An antibody Fv against an ArsR-family transcriptional regulator from Bacillales

Target, ArsR-family transcriptional regulator: METSNTAQLELIVREQLRGCSPIFLALADPIRQDIIMMLTKHETLNVAQITERSPMSRSAISHHLKILRQAGLITSNKIGTEIYYELDIEDSVAQLQAFLATTEQILTLKTP
Starting design, an antibody Fv with heavy-chain and light-chain variable domains: VH: EVQLVESGGGLVQPGGSLRLSCAASGFLITLRSMHWVRQAPGKGLEWVASIYPLSGSTYYADSVKGRFTISADTSKNTAYLQMNSLRAEDTAVYYCARRDPPGTLKYWGQGTLVTVSS VL: DIQMTQSPSSLSASVGDRVTITCRASQSIGYFLAWYQQKPGKAPKLLIYSADKLESGVPSRFSGSRSGTDFTLTISSLQPEDFATYYCQQNYDYPLTFGQGTKVEIK

ArsR-family proteins are transcriptional regulators that bind DNA. The sequence shown may be one domain of the full protein. Residues are numbered sequentially along each chain.

The site combines target helix residues Thr40 to His42 and Ile89 to Gln97, strand residues between Thr75 and Leu87, and loop residues Glu43, Thr44, Gly80 and Thr81. It is rich in acid, with Glu43, Glu86 and Glu90 prominent, and has a greasy patch around Ile79. In the starting model, heavy-chain Arg32 forms a salt bridge with target Glu90, and heavy-chain Arg99 forms salt bridges with target Glu43 and Glu86. Light-chain Tyr31 and Phe32 cover the Ile79 region.

Every structure and outcome here is computed by a prediction model; none has been tested in the laboratory.

Q: The first variant combines heavy-chain Ser33 to Thr in CDR-H1 with heavy-chain Tyr52 to Pro in CDR-H2. Ser33 hydrogen-bonds to target Glu43 through both backbone and side chain, and Tyr52 packs against the same glutamate. What follows?

A: The variant is predicted to bind better, and both replacements are carried forward. Thr33 keeps a hydrogen bond to Glu43, and Pro52 still packs there. Heavy-chain Leu31 now also reaches target Val93, and light-chain Tyr94 hydrogen-bonds to Glu43. These added contacts may explain the gain, but it cannot be assigned to either replacement.

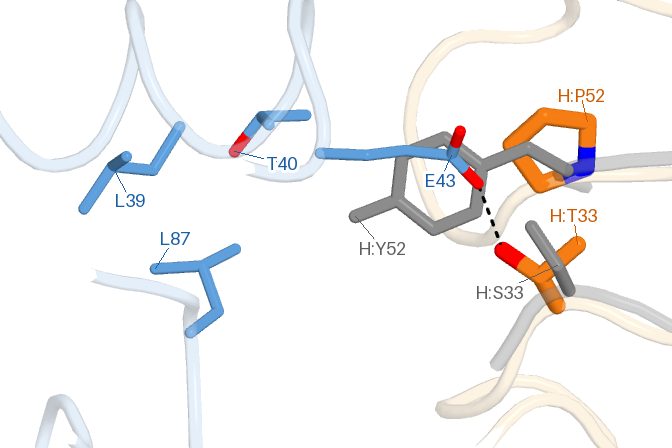
Heavy-chain Ser33 to Thr and Tyr52 to Pro, with the old side chains gray, the new ones orange, and target Leu39, Thr40, Glu43 and Leu87 blue. Each close-up shows one of several predicted models, with close polar atoms joined by dashes; the text follows the consensus of the predictions, so the two can differ.

Q: On the best design so far, heavy-chain Leu31 to Met in CDR-H1 joins Leu54 to Pro's neighbouring loop, CDR-H2, as Leu54 to Lys. Leu31 packs against target Glu90 and Val93, and Leu54 against target Thr40. Does the pair help?

A: The modelled interface deteriorates badly, and the best design so far stays as it was. The prediction no longer settles on a dependable arrangement, so no new contacts can be read. Lys54 may be unwelcome because it brings positive charge near target Lys41; the part played by Met31 is unclear.

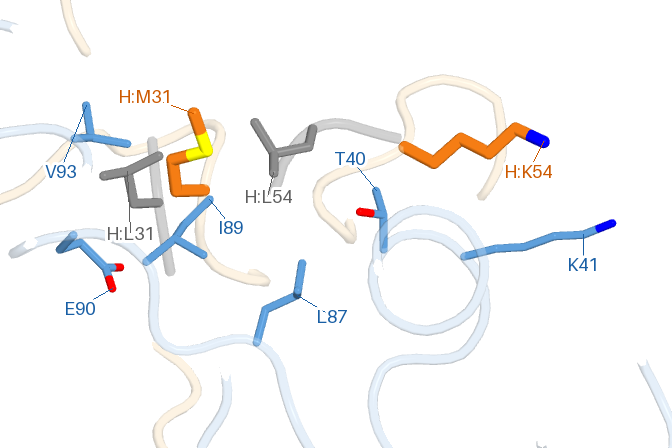
Heavy-chain Leu31 to Met and Leu54 to Lys, with target Thr40, Lys41, Leu87, Ile89, Glu90 and Val93.

Q: Next come heavy-chain Pro52 to Glu in CDR-H2 and heavy-chain Arg99 to Ser in CDR-H3. Pro52 packs on target Glu43; Arg99 packs there too and forms a salt bridge with target Glu86. How does this variant fare?

A: It comes out far behind in the prediction and is set aside, with no trustworthy contacts at either position. Charge is the likely reason: Glu52 adds a negative group near Glu43, while Ser99 removes the positive one that pairs with Glu86. The test does not separate these effects.

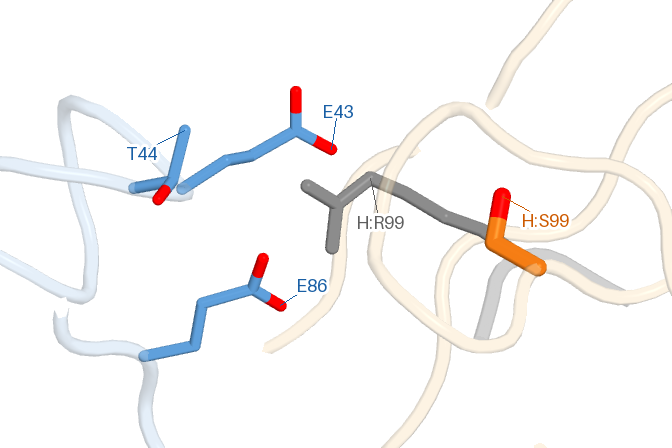
Heavy-chain Arg99 to Ser, with the variant laid onto the earlier design's pose and target Glu43, Thr44 and Glu86 shown.

Q: Consider heavy-chain Pro102 to Trp in CDR-H3 together with light-chain Tyr31 to Arg in CDR-L1. Pro102 packs on target Ile79, and Tyr31 on target Ile79 and Gly80. Can this patch take both?

A: By the score the variant is greatly inferior, so neither replacement is kept. Its binding arrangement is too uncertain to show what Trp102 or Arg31 touches. Trp102 may be too bulky, and Arg31 trades an aromatic ring for charge beside a greasy residue; either could contribute.

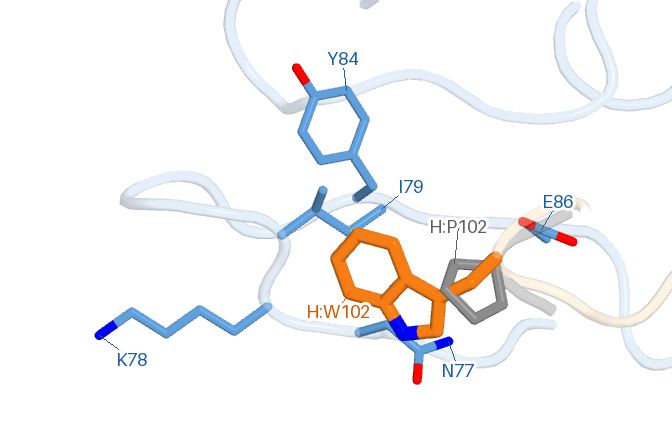
Heavy-chain Pro102 to Trp, with the variant laid onto the earlier design's pose and target Asn77, Lys78, Ile79, Tyr84 and Glu86 shown.

Q: Three replacements arrive together: heavy-chain Phe27 to Tyr and Leu31 to Ser, both in CDR-H1, and light-chain Ser50 to Met in CDR-L2. Phe27 only grazes target Glu90, Ser50 only grazes target Ile79, and Leu31 packs on target Glu90 and Val93. What is the result?

A: This variant is predicted to bind much worse, leaving the best design so far unchanged. No firm contacts emerge for the new residues. Ser31 is smaller and more polar than leucine, which probably weakens packing near Val93, though the other replacements may share the blame.

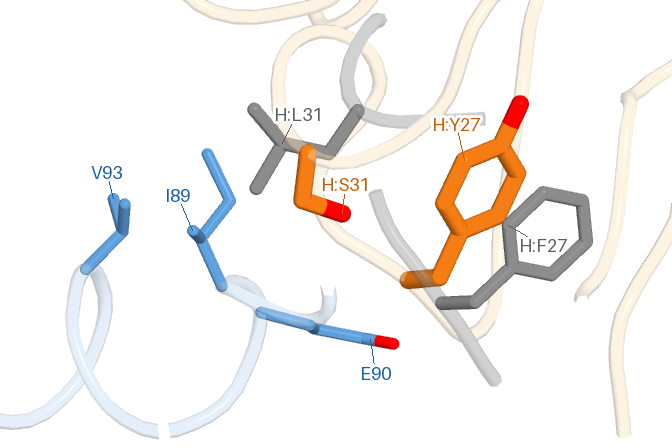
Heavy-chain Phe27 to Tyr and Leu31 to Ser, with target Ile89, Glu90 and Val93.

Q: Now heavy-chain Phe27 to His in CDR-H1 is paired with heavy-chain Pro101 to Lys in CDR-H3. Phe27 lies at the edge of target Glu90, and Pro101 packs on target Glu86. Does a lysine facing an acid pay off?

A: In the prediction it falls far behind, and the variant is dropped. The model gives no reliable placement for His27 or Lys101. Simple charge matching would favor lysine near Glu86, so the known contacts do not explain the loss.

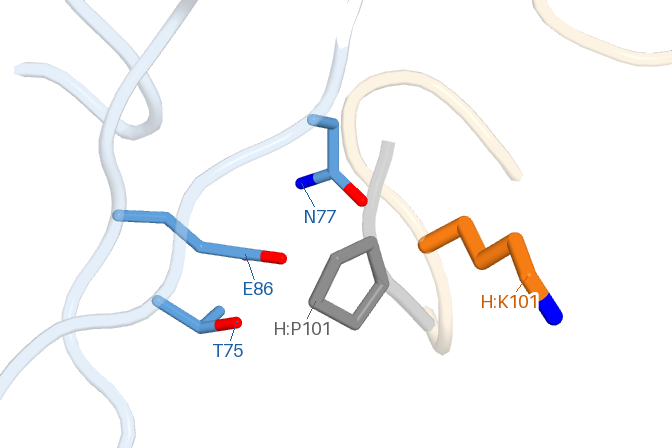
Heavy-chain Pro101 to Lys, with target Thr75, Asn77 and Glu86.

Q: A single replacement, heavy-chain Thr33 to Lys, tests CDR-H1 alone. Thr33 hydrogen-bonds to target Glu43. Is a positive charge a good substitute?

A: No: the modelled interface deteriorates sharply, and Thr33 remains. Lys33 has no contacts that can be trusted. Since its charge is opposite to that of Glu43, its greater size is the more plausible problem.

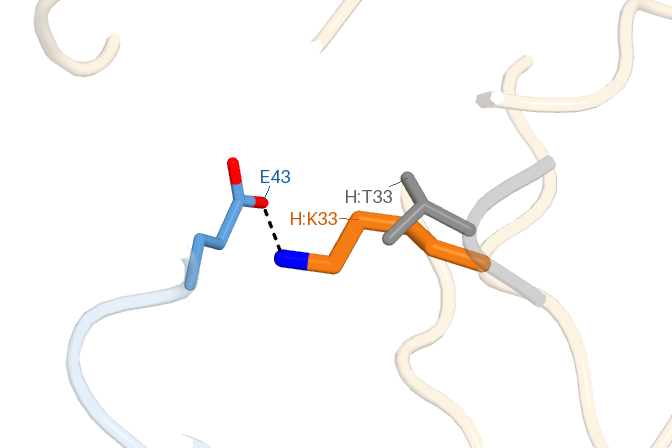
Heavy-chain Thr33 to Lys, with target Glu43.

Q: The next variant changes heavy-chain Leu31 to Gly and Thr33 to Asp in CDR-H1, plus heavy-chain Pro52 to Phe in CDR-H2. Leu31 packs on target Glu90 and Val93, Thr33 hydrogen-bonds to target Glu43, and Pro52 packs on that glutamate. What happens?

A: The score makes it much inferior, and all three are discarded. None of the new residues has a dependable position against the target. Gly31 lacks a side chain for packing, and Asp33 sets negative charge near Glu43; both are plausible causes, but the effect of Phe52 cannot be isolated.

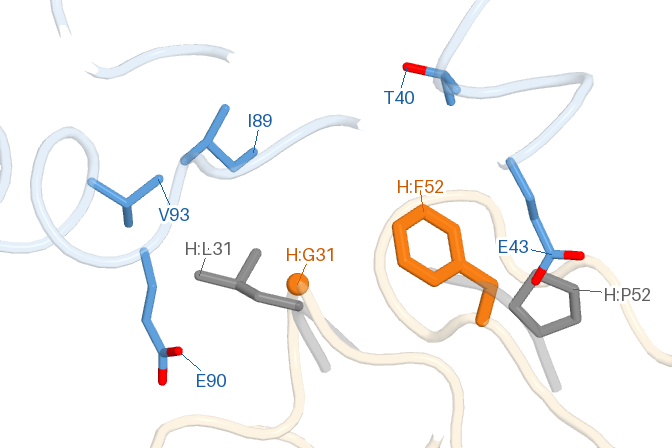
Heavy-chain Leu31 to Gly and Pro52 to Phe, with the variant laid onto the earlier design's pose and target Thr40, Glu43, Ile89, Glu90 and Val93 shown.

Q: Heavy-chain Arg99 to His now stands alone in CDR-H3. Arg99 packs on target Glu43 and forms a salt bridge with target Glu86. Can histidine take over?

A: Predicted binding is far worse, so Arg99 stays. The model finds no secure contacts for His99. Histidine is shorter than arginine and usually mostly uncharged near neutral pH, which probably makes it a poor partner for these acids.

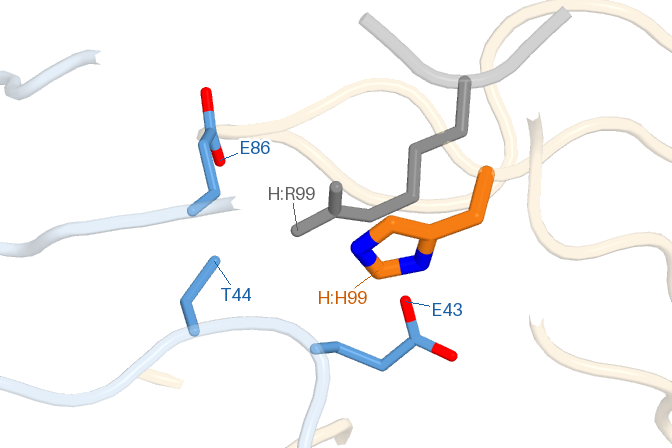
Heavy-chain Arg99 to His, with target Glu43, Thr44 and Glu86.

Q: On the light-chain side, Tyr31 to Ile in CDR-L1 is joined by Tyr94 to Gly in CDR-L3. Tyr31 packs on target Ile79 and Gly80, while Tyr94 hydrogen-bonds to target Glu43. Are the tyrosines dispensable?

A: Not as a pair: the variant comes out far behind, and both tyrosines are retained. No convincing new contacts appear. Ile31 is greasy but not aromatic, and Gly94 has no side chain to bond with Glu43, so either loss could matter.

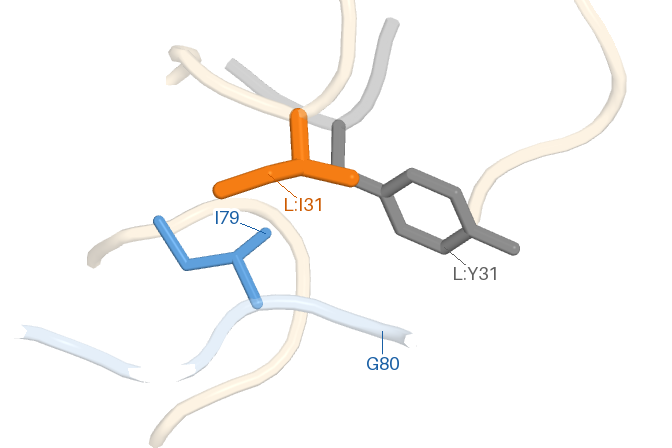
Light-chain Tyr31 to Ile, with target Ile79 and Gly80.

Q: Heavy-chain Pro102 to Leu is tried by itself in CDR-H3. Pro102 packs on target Ile79. What does leucine do there?

A: The modelled interface improves, and Leu102 joins the best design so far. It packs on target Asn77 and Ile79, and its backbone hydrogen-bonds to target Glu86. Heavy-chain Arg99 gains a hydrogen bond to target Thr44. Some contacts disappear: the backbone bond from heavy-chain Leu28 to Glu90, heavy-chain Pro101 against Glu86, and light-chain Phe32 against Ile79. The larger greasy side chain probably suits Ile79 better.

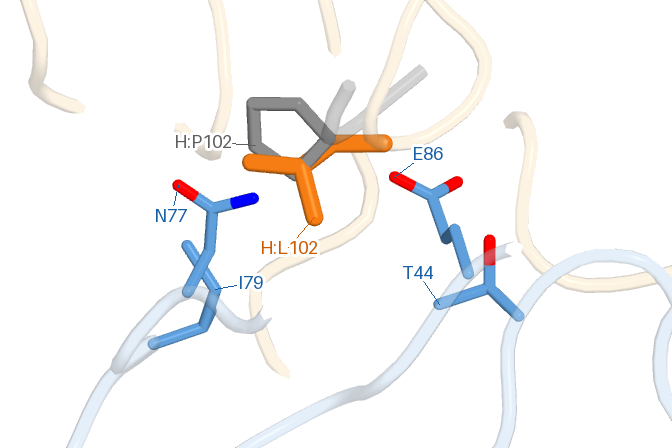
Heavy-chain Pro102 to Leu, with target Thr44, Asn77, Ile79 and Glu86.

Q: Heavy-chain Asp100 to Glu and Pro101 to Asn in CDR-H3 are combined with light-chain Gly30 to Tyr in CDR-L1. Asp100 and Gly30 have no steady target contact, and Pro101 only skims target Glu86. What do the replacements bring?

A: This variant is superior by the score, and all three are carried forward. Tyr30 packs on target Ile79, Gly80, Glu82 and Tyr84, and its side chain hydrogen-bonds to the backbone of Ile79 and Thr81. Asn101 packs on Glu86, while Glu100 still touches nothing steadily. The new aromatic surface of Tyr30 is a likely contributor, but its share is not isolated.

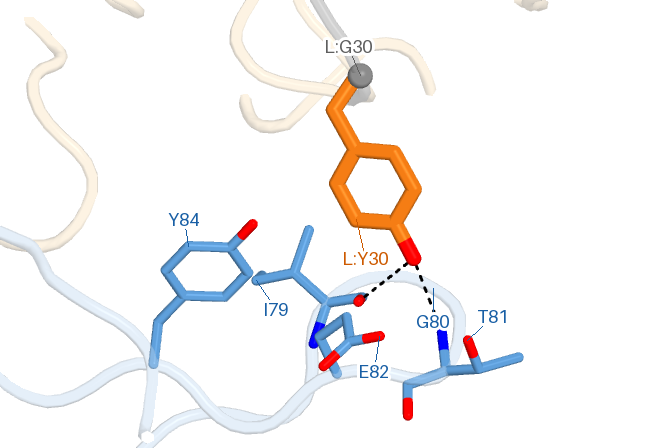
Light-chain Gly30 to Tyr, with target Ile79, Gly80, Thr81, Glu82 and Tyr84.

Q: Heavy-chain Thr33 to Ser in CDR-H1 now accompanies heavy-chain Thr104 to Val in CDR-H3. Thr33 hydrogen-bonds to and packs on target Glu43; Thr104 has no steady target contact. Where does this leave the design?

A: It comes out ahead in the prediction, and Ser33 and Val104 are adopted. Ser33 keeps the hydrogen bond to Glu43 but not the packing, which heavy-chain Pro52 now supplies. Val104 still makes no steady contact. These modest shifts do not clearly explain the gain.

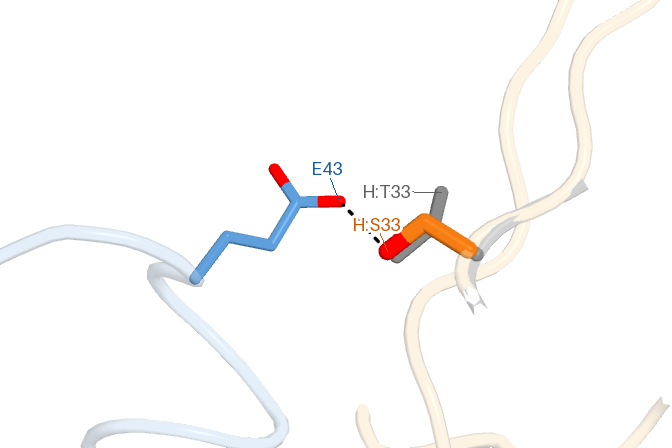
Heavy-chain Thr33 to Ser, with target Glu43.

Q: Heavy-chain Leu28 to Ser in CDR-H1 is tried with heavy-chain Leu102 to Pro in CDR-H3. Leu28 lightly brushes target Val93 and Gln97. Leu102 packs on target Asn77 and Ile79, with a backbone hydrogen bond to target Glu86. Is anything lost?

A: The variant is predicted to bind far worse, and the best design so far is unchanged. Pro102 packs only on Ile79, without the bond to Glu86. Light-chain Tyr30 loses its bond to the Ile79 backbone and its packing on Glu82, and heavy-chain Pro53 leaves target Leu87. There are gains too: a backbone bond from Ser28 to Glu90, heavy-chain Leu54 against Ile89, and light-chain Phe32 against Ile79. The smaller greasy surface of Pro102 may contribute to the loss, but Ser28 could as well.

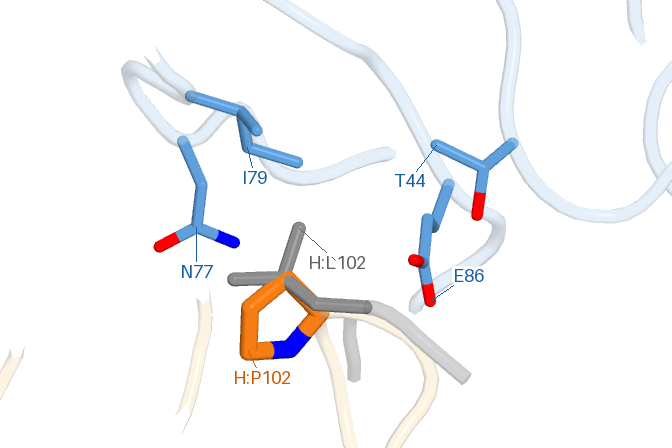
Heavy-chain Leu102 to Pro, with target Thr44, Asn77, Ile79 and Glu86.

Q: Heavy-chain Gly56 to Leu places a larger side chain in CDR-H2. Gly56 only grazes target Thr40 and Lys41. Does extra greasy surface help?

A: The prediction puts the variant level with the best design so far, so Gly56 is kept. Leu56 packs on target Met37, a sensible greasy pairing, yet that contact brings no clear overall benefit.

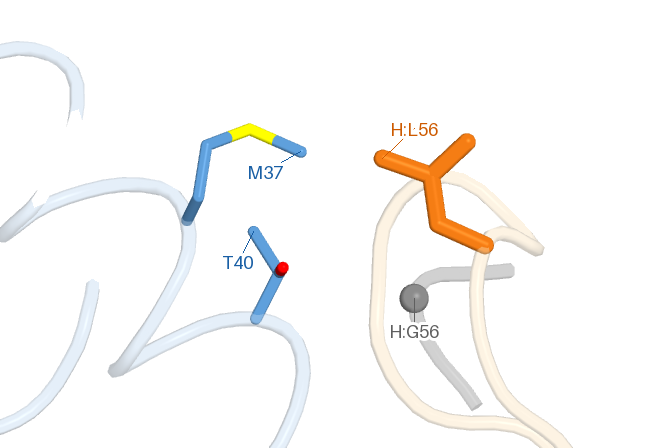
Heavy-chain Gly56 to Leu, with target Met37 and Thr40.

The overall best is therefore the design carrying heavy-chain Pro52, Glu100, Asn101, Leu102 and Val104 and light-chain Tyr30, with heavy-chain Ser33 back to its starting identity. It is predicted to bind far better than the starting design, and its modelled interface is confident.

Final design, heavy-chain and light-chain variable domains: VH: EVQLVESGGGLVQPGGSLRLSCAASGFLITLRSMHWVRQAPGKGLEWVASIPPLSGSTYYADSVKGRFTISADTSKNTAYLQMNSLRAEDTAVYYCARRENLGVLKYWGQGTLVTVSS VL: DIQMTQSPSSLSASVGDRVTITCRASQSIYYFLAWYQQKPGKAPKLLIYSADKLESGVPSRFSGSRSGTDFTLTISSLQPEDFATYYCQQNYDYPLTFGQGTKVEIK

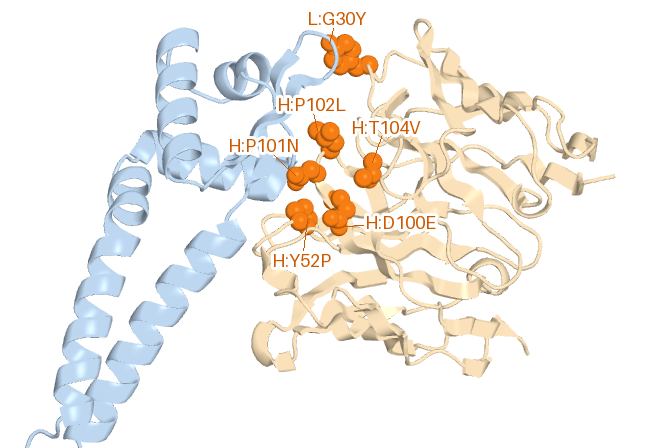
The whole final complex, with the target pale blue, the binder pale orange, and the side chains that differ from the start as orange spheres.

What does this target want from a binder? The predictions favor positive charge facing its acids. Heavy-chain Arg99 serves Glu43 and Glu86, and even histidine alone is a poor substitute; heavy-chain Arg32 pairs with Glu90 throughout and is never varied. Heavy-chain position 33 suits a small hydroxyl residue that can bond with Glu43. Serine and threonine both serve, lysine alone fails, and aspartate fails in company.

Around Ile79, the predictions favor a medium-sized greasy side chain at heavy-chain position 102, where leucine alone improves on proline. Tryptophan fails there, though only alongside another replacement. Light-chain tyrosines at positions 30 and 31 appear useful on the same patch, and light-chain Tyr94 reaches Glu43, but none of these is tested alone. Heavy-chain Leu31 looks worth keeping beside Ile89 and Val93, with the same caution, since each of its replacements comes with others.

Proline at heavy-chain position 52 accompanies an improvement, while glutamate and phenylalanine appear only in failing combinations. The predictions advise against adding negative charge near Glu43, giving up Arg99, or placing lysine at heavy-chain position 33. They also caution that a new contact, such as Leu56 on Met37, need not improve the whole.